# Side-chain changes in a minibinder against an azoreductase

The target is the FMN-dependent NADH-azoreductase of Duganella.

Target sequence: MNILHIDSCALGDHSTSRQITAAAIAALTAENEQATVLYRDLAASPLSHASGPLLQVISQRWDADIPMNAELRAEALQSASLLQEFQDADVVVLGAPMHNFSVPSTLKAWMDRLLELQLAAGRRPADLHLVLVTAGCTVMGLQSEDELLDNHEIQLKAAFQFMGVSRLHLVRKLHDLAPALVAFQHAA

Starting minibinder: GYRFELFPAENAFGRRFILVIAFDDDNRPVAVHIIPDLEPDDRRVIEVGDDDYVIYVEDGEVRARRL

Modelled complex:
Amino acid sequence: MNILHIDSCALGDHSTSRQITAAAIAALTAENEQATVLYRDLAASPLSHASGPLLQVISQRWDADIPMNAELRAEALQSASLLQEFQDADVVVLGAPMHNFSVPSTLKAWMDRLLELQLAAGRRPADLHLVLVTAGCTVMGLQSEDELLDNHEIQLKAAFQFMGVSRLHLVRKLHDLAPALVAFQHAA
Amino acid sequence: GYRFELFPAENAFGRRFILVIAFDDDNRPVAVHIIPDLEPDDRRVIEVGDDDYVIYVEDGEVRARRL
């Protein structure tokens, strides 16, 4: 079993999303001692943003004569590796808290590297379960936190459904975790 | 026809794949494909523009040919 564990919250040990993703991994590895866990902390080790030249290449929207140089080839290869890593996972446990009305900027960088290349390479079904942890909100003092999280989750769902994910399990609070994990054990 | 660059690679789980980039006569990339690594007898058909190309292994190297 290949498990991809991604955290993006900048708050370190005080992060609710990190606590819930860690609990998910502990539960999954307790049920499968042979699991391989690949961990990415996007806040601690951020990815470079997709470049303007790469975006033009993969969208086929050339504004000028942009040479396909060694740097663009390396960038494209890194994005392909990240996308293939995602598609080769049996389970992805993703911390995606709402920071300032959107995903953390470091998570957006990762999503861009995957989504842009997925668009160019064509949509493929992803045979994985996505545990999407949206716990933790940095927008303080708003009366409609649940409405903001609903909108946040709609956009994330759309992005991952575009990437071919059909088995998406939302976890907004710790008590949502156990039902989400049971649901995909039966789907197997 | 198109010119191809083929990049065998490995993801962080150790799974092999090939990044395929096709270029037109102006040396502009016009297609990007990601395919699994090929066994010596495997063939994969990809579409580039209005043409189909086969990706295959010959003499230990990954190659592309128009169908």
């Amino acid at each position: 079993m290949n498990i991809l564990h991604i955290d993006s919250c900048a708050l370190g040990d005080h992060s609710t999303s990190r606590q819930i993703t860690a609990a998910a991994i502990a539960a999954l590895t307790a049920e499968n001692e042979q699991a391989t866990v690949l961990y990415r902390d996007l806040a601690a080790s951020p990815l470079s943003h997709a470049s303007g030249p790469l975006l033009q290449v993969i969208s086929q929207r050339w504004d000028a004569d942009i040479p396909m140089n060694a740097e663009l080839r390396a960038e494209a290869l890194q994005s392909a590796s990240l996308l293939q890593e995602f598609q080769d996972a049996d389970v992805v446990v993703l911390g995606a808290p709402m920071h300032n009305f959107s995903v953390p900027s470091t998570l957006k960088a990762w999503m861009d590297r995957l989504l842009e290349l997925q668009l160019a390479a064509g949509r493929r079904p992803a045979d994985l379960h996505l545990v999407l942890v949206t716990a933790g909100c940095t927008v303080m003092g708003l009366q409609s936190e649940d409405e903001l999280l609903d909108n946040h989750e709609i956009q994330l769902k759309a992005a991952f459904q575009f990437m071919g994910v059909s088995r998406l399990h939302l976890v907004r609070k710790l008590h949502d975790l156990a039902p989400a994990l049971v649901a995909f054990q039966h789907a197997a | 026809g198109y010119r191809f660059e083929l990049f065998p690679a490995e993801n962080a789980f150790g799974r092999r794949f090939i990044l395929v980039i096709a270029f037109d006569d102006d040396n502009r990339p016009v297609a990007v494909h990601i395919i699994p690594d090929l066994e010596p007898d495997d063939r994969r058909v990809i579409e580039v523009g209005d043409d189909d190309y086969v990706i295959y292994v010959e003499d230990g190297e990954v190659r592309a040919r128009r169908l």

All structures and binding outcomes described here are computed, and none has been measured.

## 1. Position 32

If serine is put in place of the binder's Val32, predicted binding goes down. On strand 3, valine only grazes the target's Leu117, Ala120 and Ala121. Serine rests against Ala120, but the backbone hydrogen bond from binder Val30 to target Gln60 disappears. A small polar group is probably a poor match for these nonpolar neighbours. The starting design remains the incumbent, the best design so far.

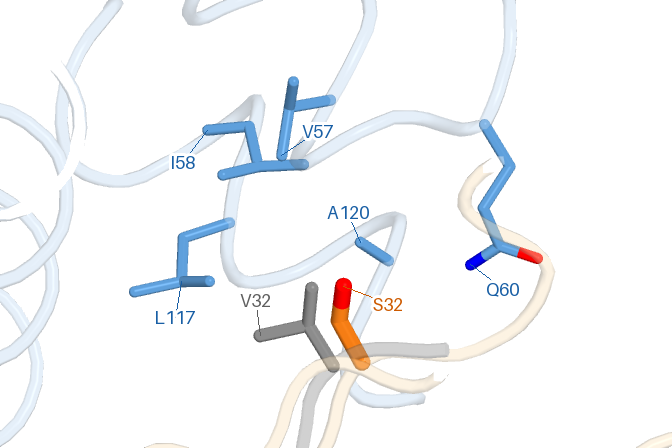
Serine (orange) in place of Val32 (gray), with target residues Val57, Ile58, Gln60, Leu117 and Ala120 in blue. Dashes in these pictures mark polar contacts in a single prediction; the text goes by what most predictions agree on, which may be fewer bonds.

## 2. Position 12

What glycine in place of Ala12 produces is tighter predicted binding. This loop residue gives up its contact with the target's Leu38 and makes a backbone hydrogen bond to the target's Glu85. Glycine can adopt backbone angles that are costly for other residues, which may let the loop turn toward its new partner. The variant becomes the incumbent.

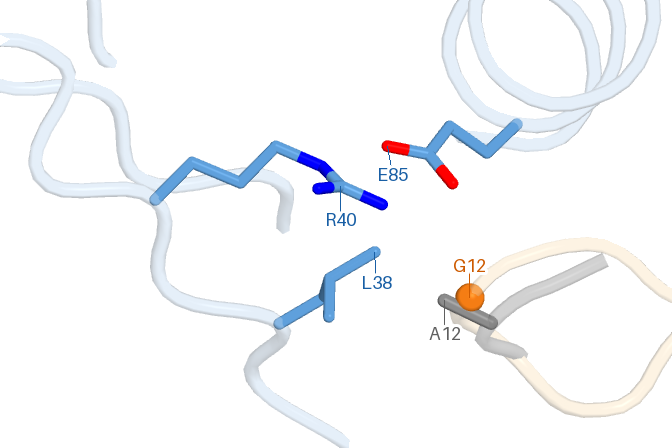
Glycine in place of Ala12, with target residues Leu38, Arg40 and Glu85.

## 3. Position 21

Introduced into the binder, threonine in place of Ile21 lowers the predicted affinity. Both side chains merely brush the target's Met68 from strand 2, but nearby binder Leu19 loses its contact with target Ala80. Isoleucine may therefore matter mainly by supporting its neighbours. The change is dropped.

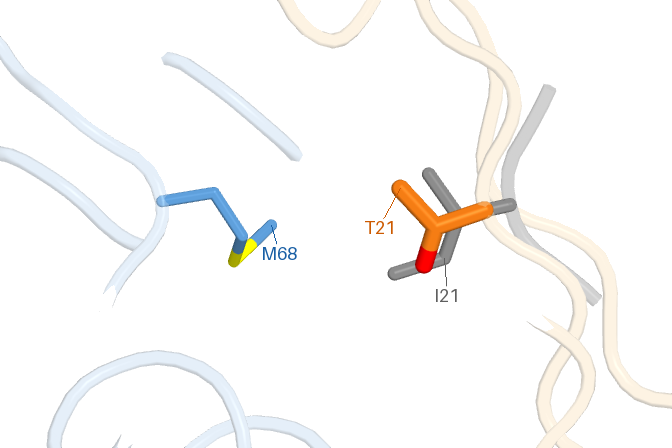
Threonine in place of Ile21, with the target's Met68.

## 4. Positions 10, 11 and 44

This variant carries arginine in place of Glu10, glutamine in place of Asn11 and glutamate in place of Arg44, and its modelled binding is on par with the incumbent's. Glutamine keeps asparagine's contacts with the target's Gln84 and Glu85 and its hydrogen bond to Asp88, against which it now also lies. One amide apparently serves for the other. Binder position 10 still only skims target Ser81, and position 44 has no lasting contact. The incumbent stands.

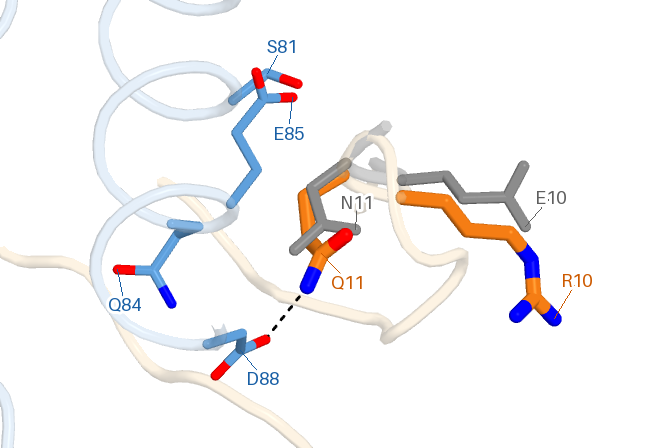
Glutamine in place of Asn11 and arginine in place of Glu10, with target residues Ser81, Gln84, Glu85 and Asp88.

## 5. Positions 11, 23 and 52

Glutamine in place of Asn11, valine in place of Phe23 and arginine in place of Asp52 are predicted to make a far looser binder. In the incumbent, Asn11 hydrogen-bonds to target Asp88, Phe23 leans on target Met68, and Asp52 has no regular partner on the target. The variant cannot be placed reliably, so there are no new contacts to explain the loss or assign it to one change. It is discarded.

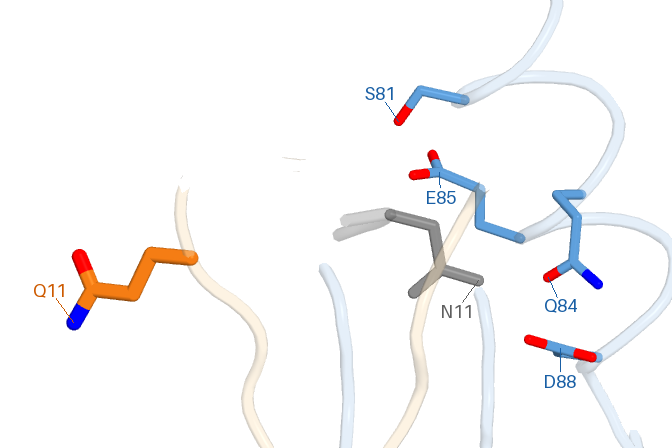
Glutamine in place of Asn11, with the variant laid onto the incumbent's pose beside target residues Ser81, Gln84, Glu85 and Asp88.

## 6. Positions 5, 13 and 27

Aspartate in place of Glu5, tyrosine in place of Phe13 and methionine in place of Asn27 are together unfavorable for predicted binding. Aspartate keeps the salt bridge to target Arg73, and position 27 makes no stable contact before or after.

The binder's Phe13 reaches from a loop into a patch formed by the target's strand residues Asn2, Ile3, Leu4, Thr36 and Leu38, along with Glu85 and Ala89. Tyrosine adds hydrogen bonds to the backbone of Ile3 and Leu4 but no longer packs against Leu4, and binder Gly12 loses its bond to Glu85. Accommodating the hydroxyl may shift the loop, although tyrosine is not tested alone. None of the changes is kept.

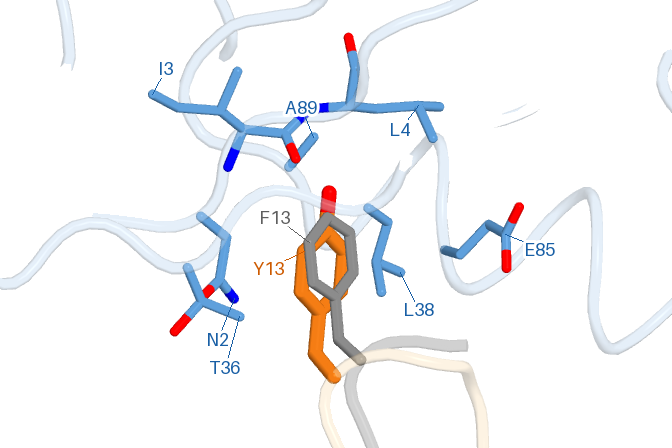
Tyrosine in place of Phe13, with target residues including Ile3, Leu4, Leu38 and Glu85.

## 7. Positions 4, 7 and 12

If the binder takes leucine in place of Phe4, leucine in place of Phe7 and alanine in place of Gly12, predicted binding stays about flat. Position 4 remains outside the interface, position 7 moves from target Arg73 to target Leu77, and alanine trades the bond to target Glu85 for its former contact with target Leu38. Since glycine alone improves on alanine, the leucines may be offsetting its loss. The incumbent, with Gly12, is retained.

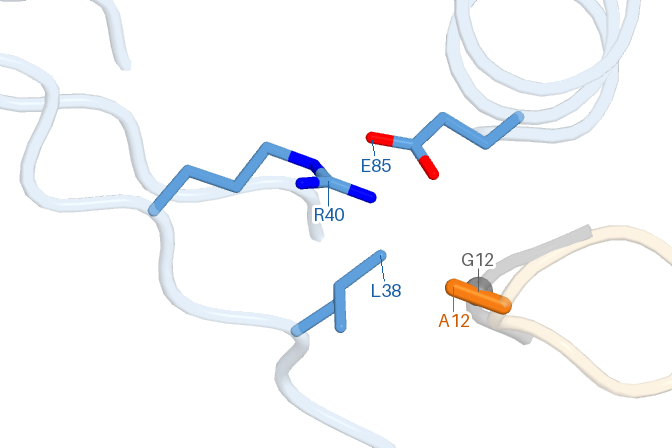
Alanine in place of Gly12, with target residues Leu38, Arg40 and Glu85.

## 8. Position 7

Arginine in place of Phe7 produces weaker computed binding. From strand 1, phenylalanine lies against the target's Arg73, whereas arginine settles on the target's Leu77, plausibly because like charges repel. Binder Pro29 gains a contact with target Met68, but binder Leu19 and Val32 part from target Ala80 and Ala120, respectively. Leucine makes the same switch of partner in variant 7 without a net penalty, which suggests that charge is the difficulty. Phe7 stays.

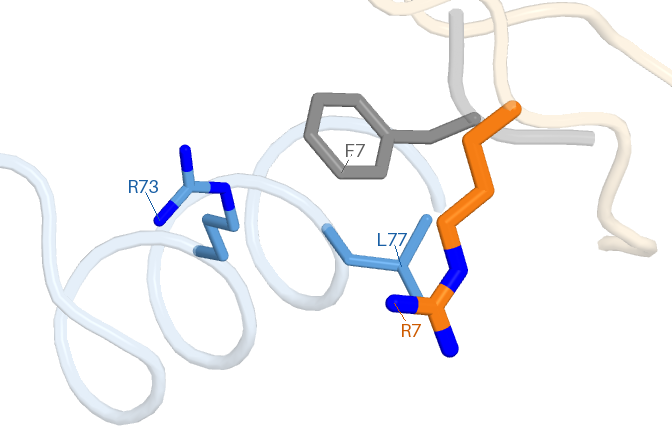
Arginine in place of Phe7, with target residues Arg73 and Leu77.

## 9. Positions 13, 17 and 32

Introduced together, threonine in place of Phe13, histidine in place of Phe17 and leucine in place of Val32 severely compromise the predicted affinity. In the incumbent, Phe13 covers the target's Leu4 and Leu38 patch, Phe17 lies along the target helix at Ala80, Ser81 and Gln84, and Val32 meets target Ala120. No dependable bound arrangement emerges for the variant. Losing both phenyl rings is a plausible cause, but the changes cannot be separated, and all are dropped.

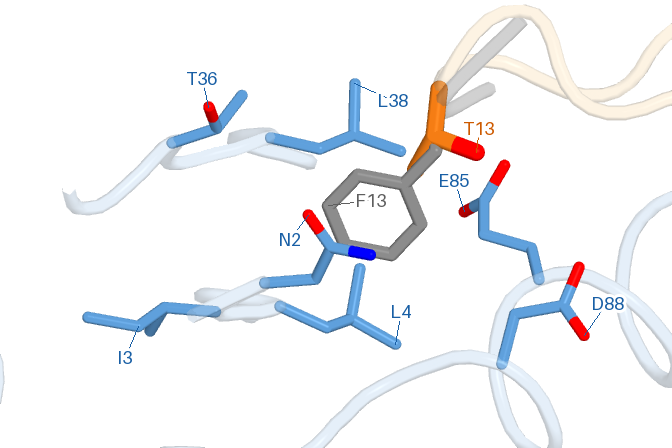
Threonine in place of Phe13, with target residues including Leu4, Leu38, Glu85 and Asp88.

## 10. Position 13

Here the variant has only methionine in place of Phe13, and its predicted binding is weaker than the incumbent's. Methionine still reaches the target's Asn2, Ile3, Leu4, Leu38 and Ala89, but loses Thr36 and Glu85. Hydrophobicity alone thus seems insufficient: a flat, rigid ring spans this patch more fully than a slender, flexible chain. Phe13 is retained.

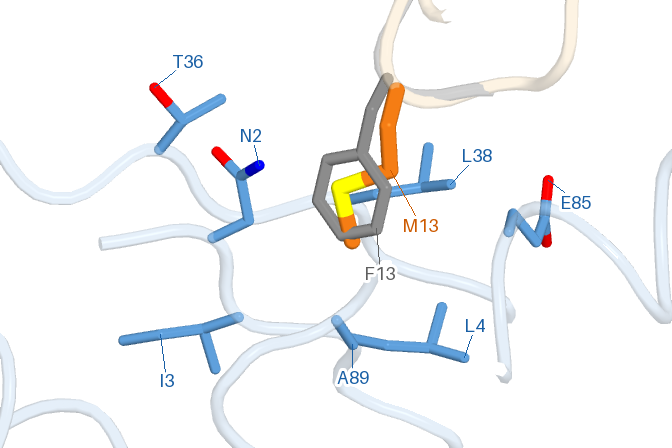
Methionine in place of Phe13, with target residues including Leu4, Thr36, Leu38 and Glu85.

## 11. Positions 5, 11 and 34

Tryptophan in place of Glu5, threonine in place of Asn11 and glutamate in place of Ile34 are expected to make a much looser binder. Tryptophan touches the target's Met68, Leu72 and Arg73 but forfeits the salt bridge, while threonine preserves the hydrogen bond to target Asp88. Glutamate gives up isoleucine's contacts with the target's Ala80, Leu117 and Ala121 and meets only Gln84. The missing ion pair and the charge beside a nonpolar patch may both contribute, outweighing some added packing elsewhere. The incumbent is unchanged.

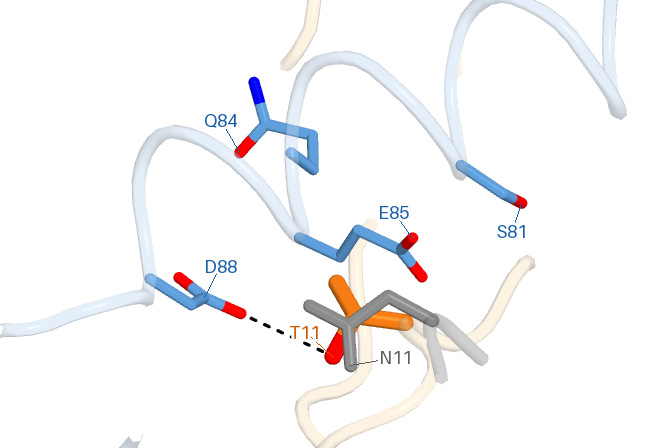
Threonine in place of Asn11, with target residues Ser81, Gln84, Glu85 and Asp88.

## 12. Positions 15 and 30

Asparagine in place of Arg15 and alanine in place of Val30 have essentially no net effect on modelled binding. A hydrogen bond replaces the salt bridge from position 15 to target Asp88. Position 30 loses its backbone bond to target Gln60, and binder Val32 slips off target Ala120. Asp88 appears to accept a neutral partner, perhaps because exposed salt bridges often add little in water. The variant is not adopted.

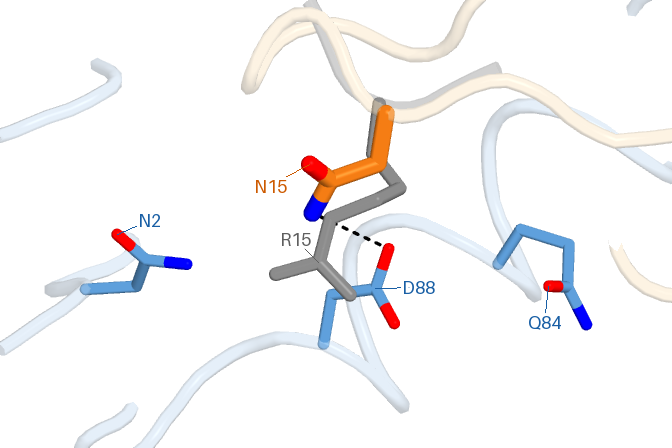
Asparagine in place of Arg15, with target residues Asn2, Gln84 and Asp88.

## 13. Positions 23, 28 and 32

If the binder takes valine in place of Phe23, histidine in place of Arg28 and leucine in place of Val32, predicted binding goes up. Valine maintains the contact with target Met68. Position 28 leaves the target's Trp62 to lie against its loop residues Asp65 and Pro67, hydrogen-bonding to Asp65. Position 32 shifts from the target's Ala120 to its Val57, Gln60 and Trp62.

Binder Asn27 also gains hydrogen bonds to the Met68 backbone, and binder Pro29 moves from target Val57 to Met68. The two loops seem to fit more closely, though no single change can be credited. Val23 and Leu32, present in variants 5 and 9 respectively, are evidently acceptable in this setting. This variant becomes the incumbent.

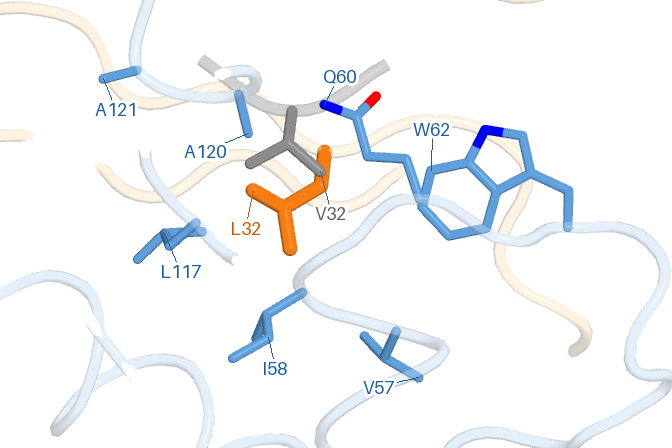
Leucine in place of Val32, with target residues including Val57, Gln60, Trp62 and Ala120.

## 14. Positions 4 and 47

What methionine in place of Phe4 and arginine in place of Glu47 produce is tighter computed binding. These positions, on strands 1 and 4, make no persistent contact with the target before or after. Binder Asn27 gains a hydrogen bond to target Arg73, so the effect may be indirect, but the contacts do not show how it arises. Both changes are carried forward.

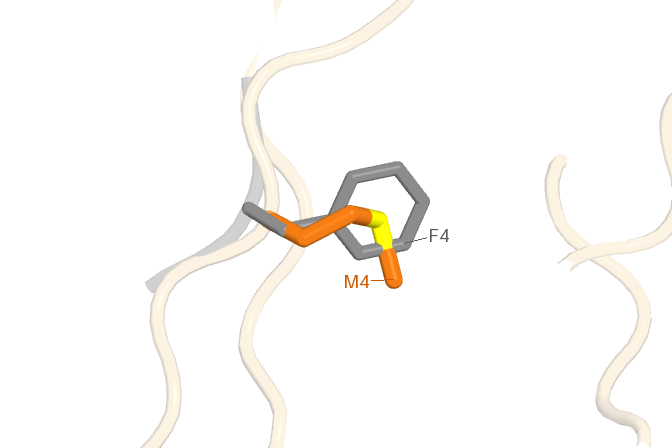
Methionine in place of Phe4, with no target residue near enough to be drawn.

## 15. Positions 13, 32 and 34

Introduced into the binder, asparagine in place of Phe13, glutamine in place of Leu32 and serine in place of Ile34 give a greatly reduced predicted affinity. The original side chains cover the target around Leu4, Val57 and Leu117, respectively, and the variant has no trustworthy bound structure. Polar groups are costly to remove from water and probably cannot replace so much nonpolar packing. The incumbent stands.

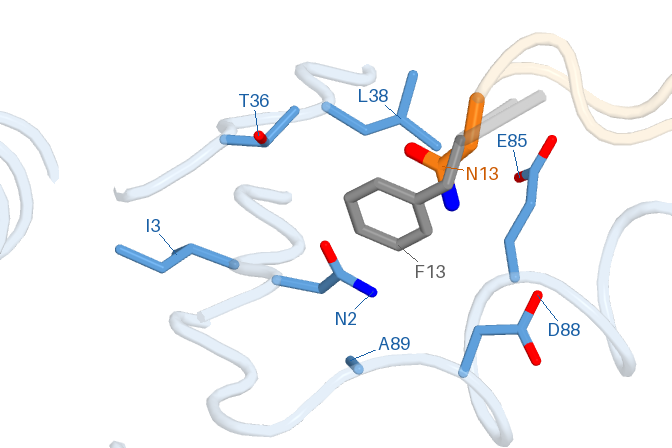
Asparagine in place of Phe13, with target residues including Ile3, Thr36, Leu38 and Ala89.

## 16. Positions 13, 32 and 34 again

This variant has tryptophan in place of Phe13, phenylalanine in place of Leu32 and valine in place of Ile34, and its predicted binding is weaker than the incumbent's. Tryptophan covers most of the same patch and hydrogen-bonds to the backbone of target Glu85. Phenylalanine extends to the target's Ile58, Trp62, Ala76 and Leu117, while valine loses Leu117. Binder Phe7 also separates from target Leu77, and binder Val30 loses a backbone bond to target Trp62. The larger rings may gain their contacts at the expense of the surrounding fit, or the shorter valine may be responsible. The changes are dropped.

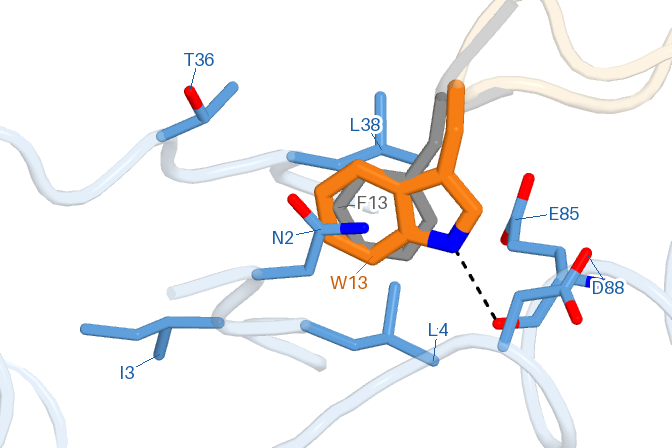
Tryptophan in place of Phe13, with target residues including Leu4, Leu38, Glu85 and Asp88.

## 17. Position 10

Arginine in place of Glu10 is predicted to make the binder neither tighter nor looser. Either residue only grazes the target's Ser81 from strand 1, so charge seems to matter little here, in agreement with variant 4. Glu10 is kept.

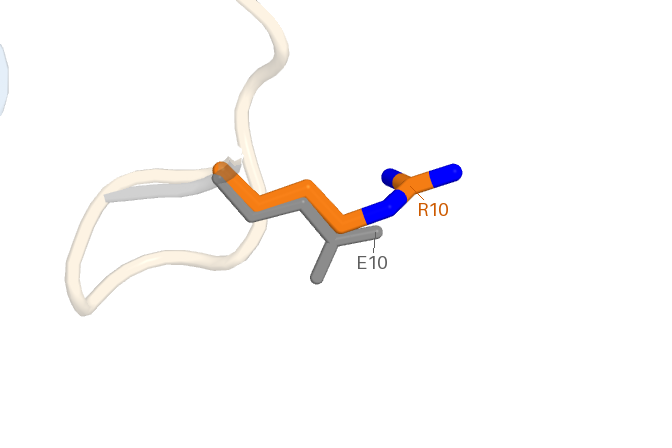
Arginine in place of Glu10, with no target residue near enough to be drawn.

## The resulting design and the target's preferences

Variant 14 is the best design overall, with a confidently modelled interface and far better predicted binding than the start. It carries Met4, Gly12, Val23, His28, Leu32 and Arg47.

Final sequence: GYRMELFPAENGFGRRFILVIAVDDDNHPVALHIIPDLEPDDRRVIRVGDDDYVIYVEDGEVRARRL

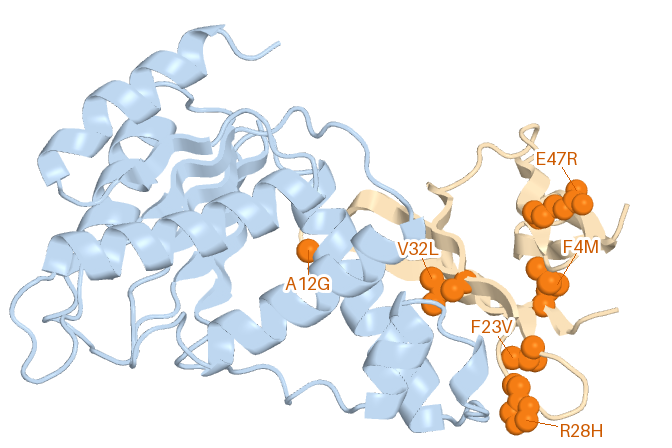
The final complex, with the target in pale blue, the binder in pale orange and the side chains that differ from the start as orange spheres.

The predictions favor a binder with a hydrophobic face of well-matched side chains. Phenylalanine is preferred at position 13, over the target's Leu4 and Leu38, and every variant replacing it fares worse, although only methionine is tested alone. Binder Phe7, Phe17 and Leu19 line the target helix from Arg73 to Gln84, and isoleucine is preferred to threonine at position 21. Medium aliphatic residues appear to suit positions 32 and 34, where leucine meets target Val57 and isoleucine meets target Ala80 and Leu117.

Around this face, the favored design places polar partners: an acid at position 5 for target Arg73, hydrogen-bond donors at 11 and 15 for target Asp88, glycine at 12 for a backbone bond to target Glu85, and Asn27 and His28 for the target loop from Asp65 to Met68.

The predictions argue against a positive charge at binder position 7 and against polar replacements at 21 and 32. On the less direct evidence of combined changes, they also disfavor polar residues at 13, 17 and 34, and enlarging the side chains at 13 and 32 simply to add contact.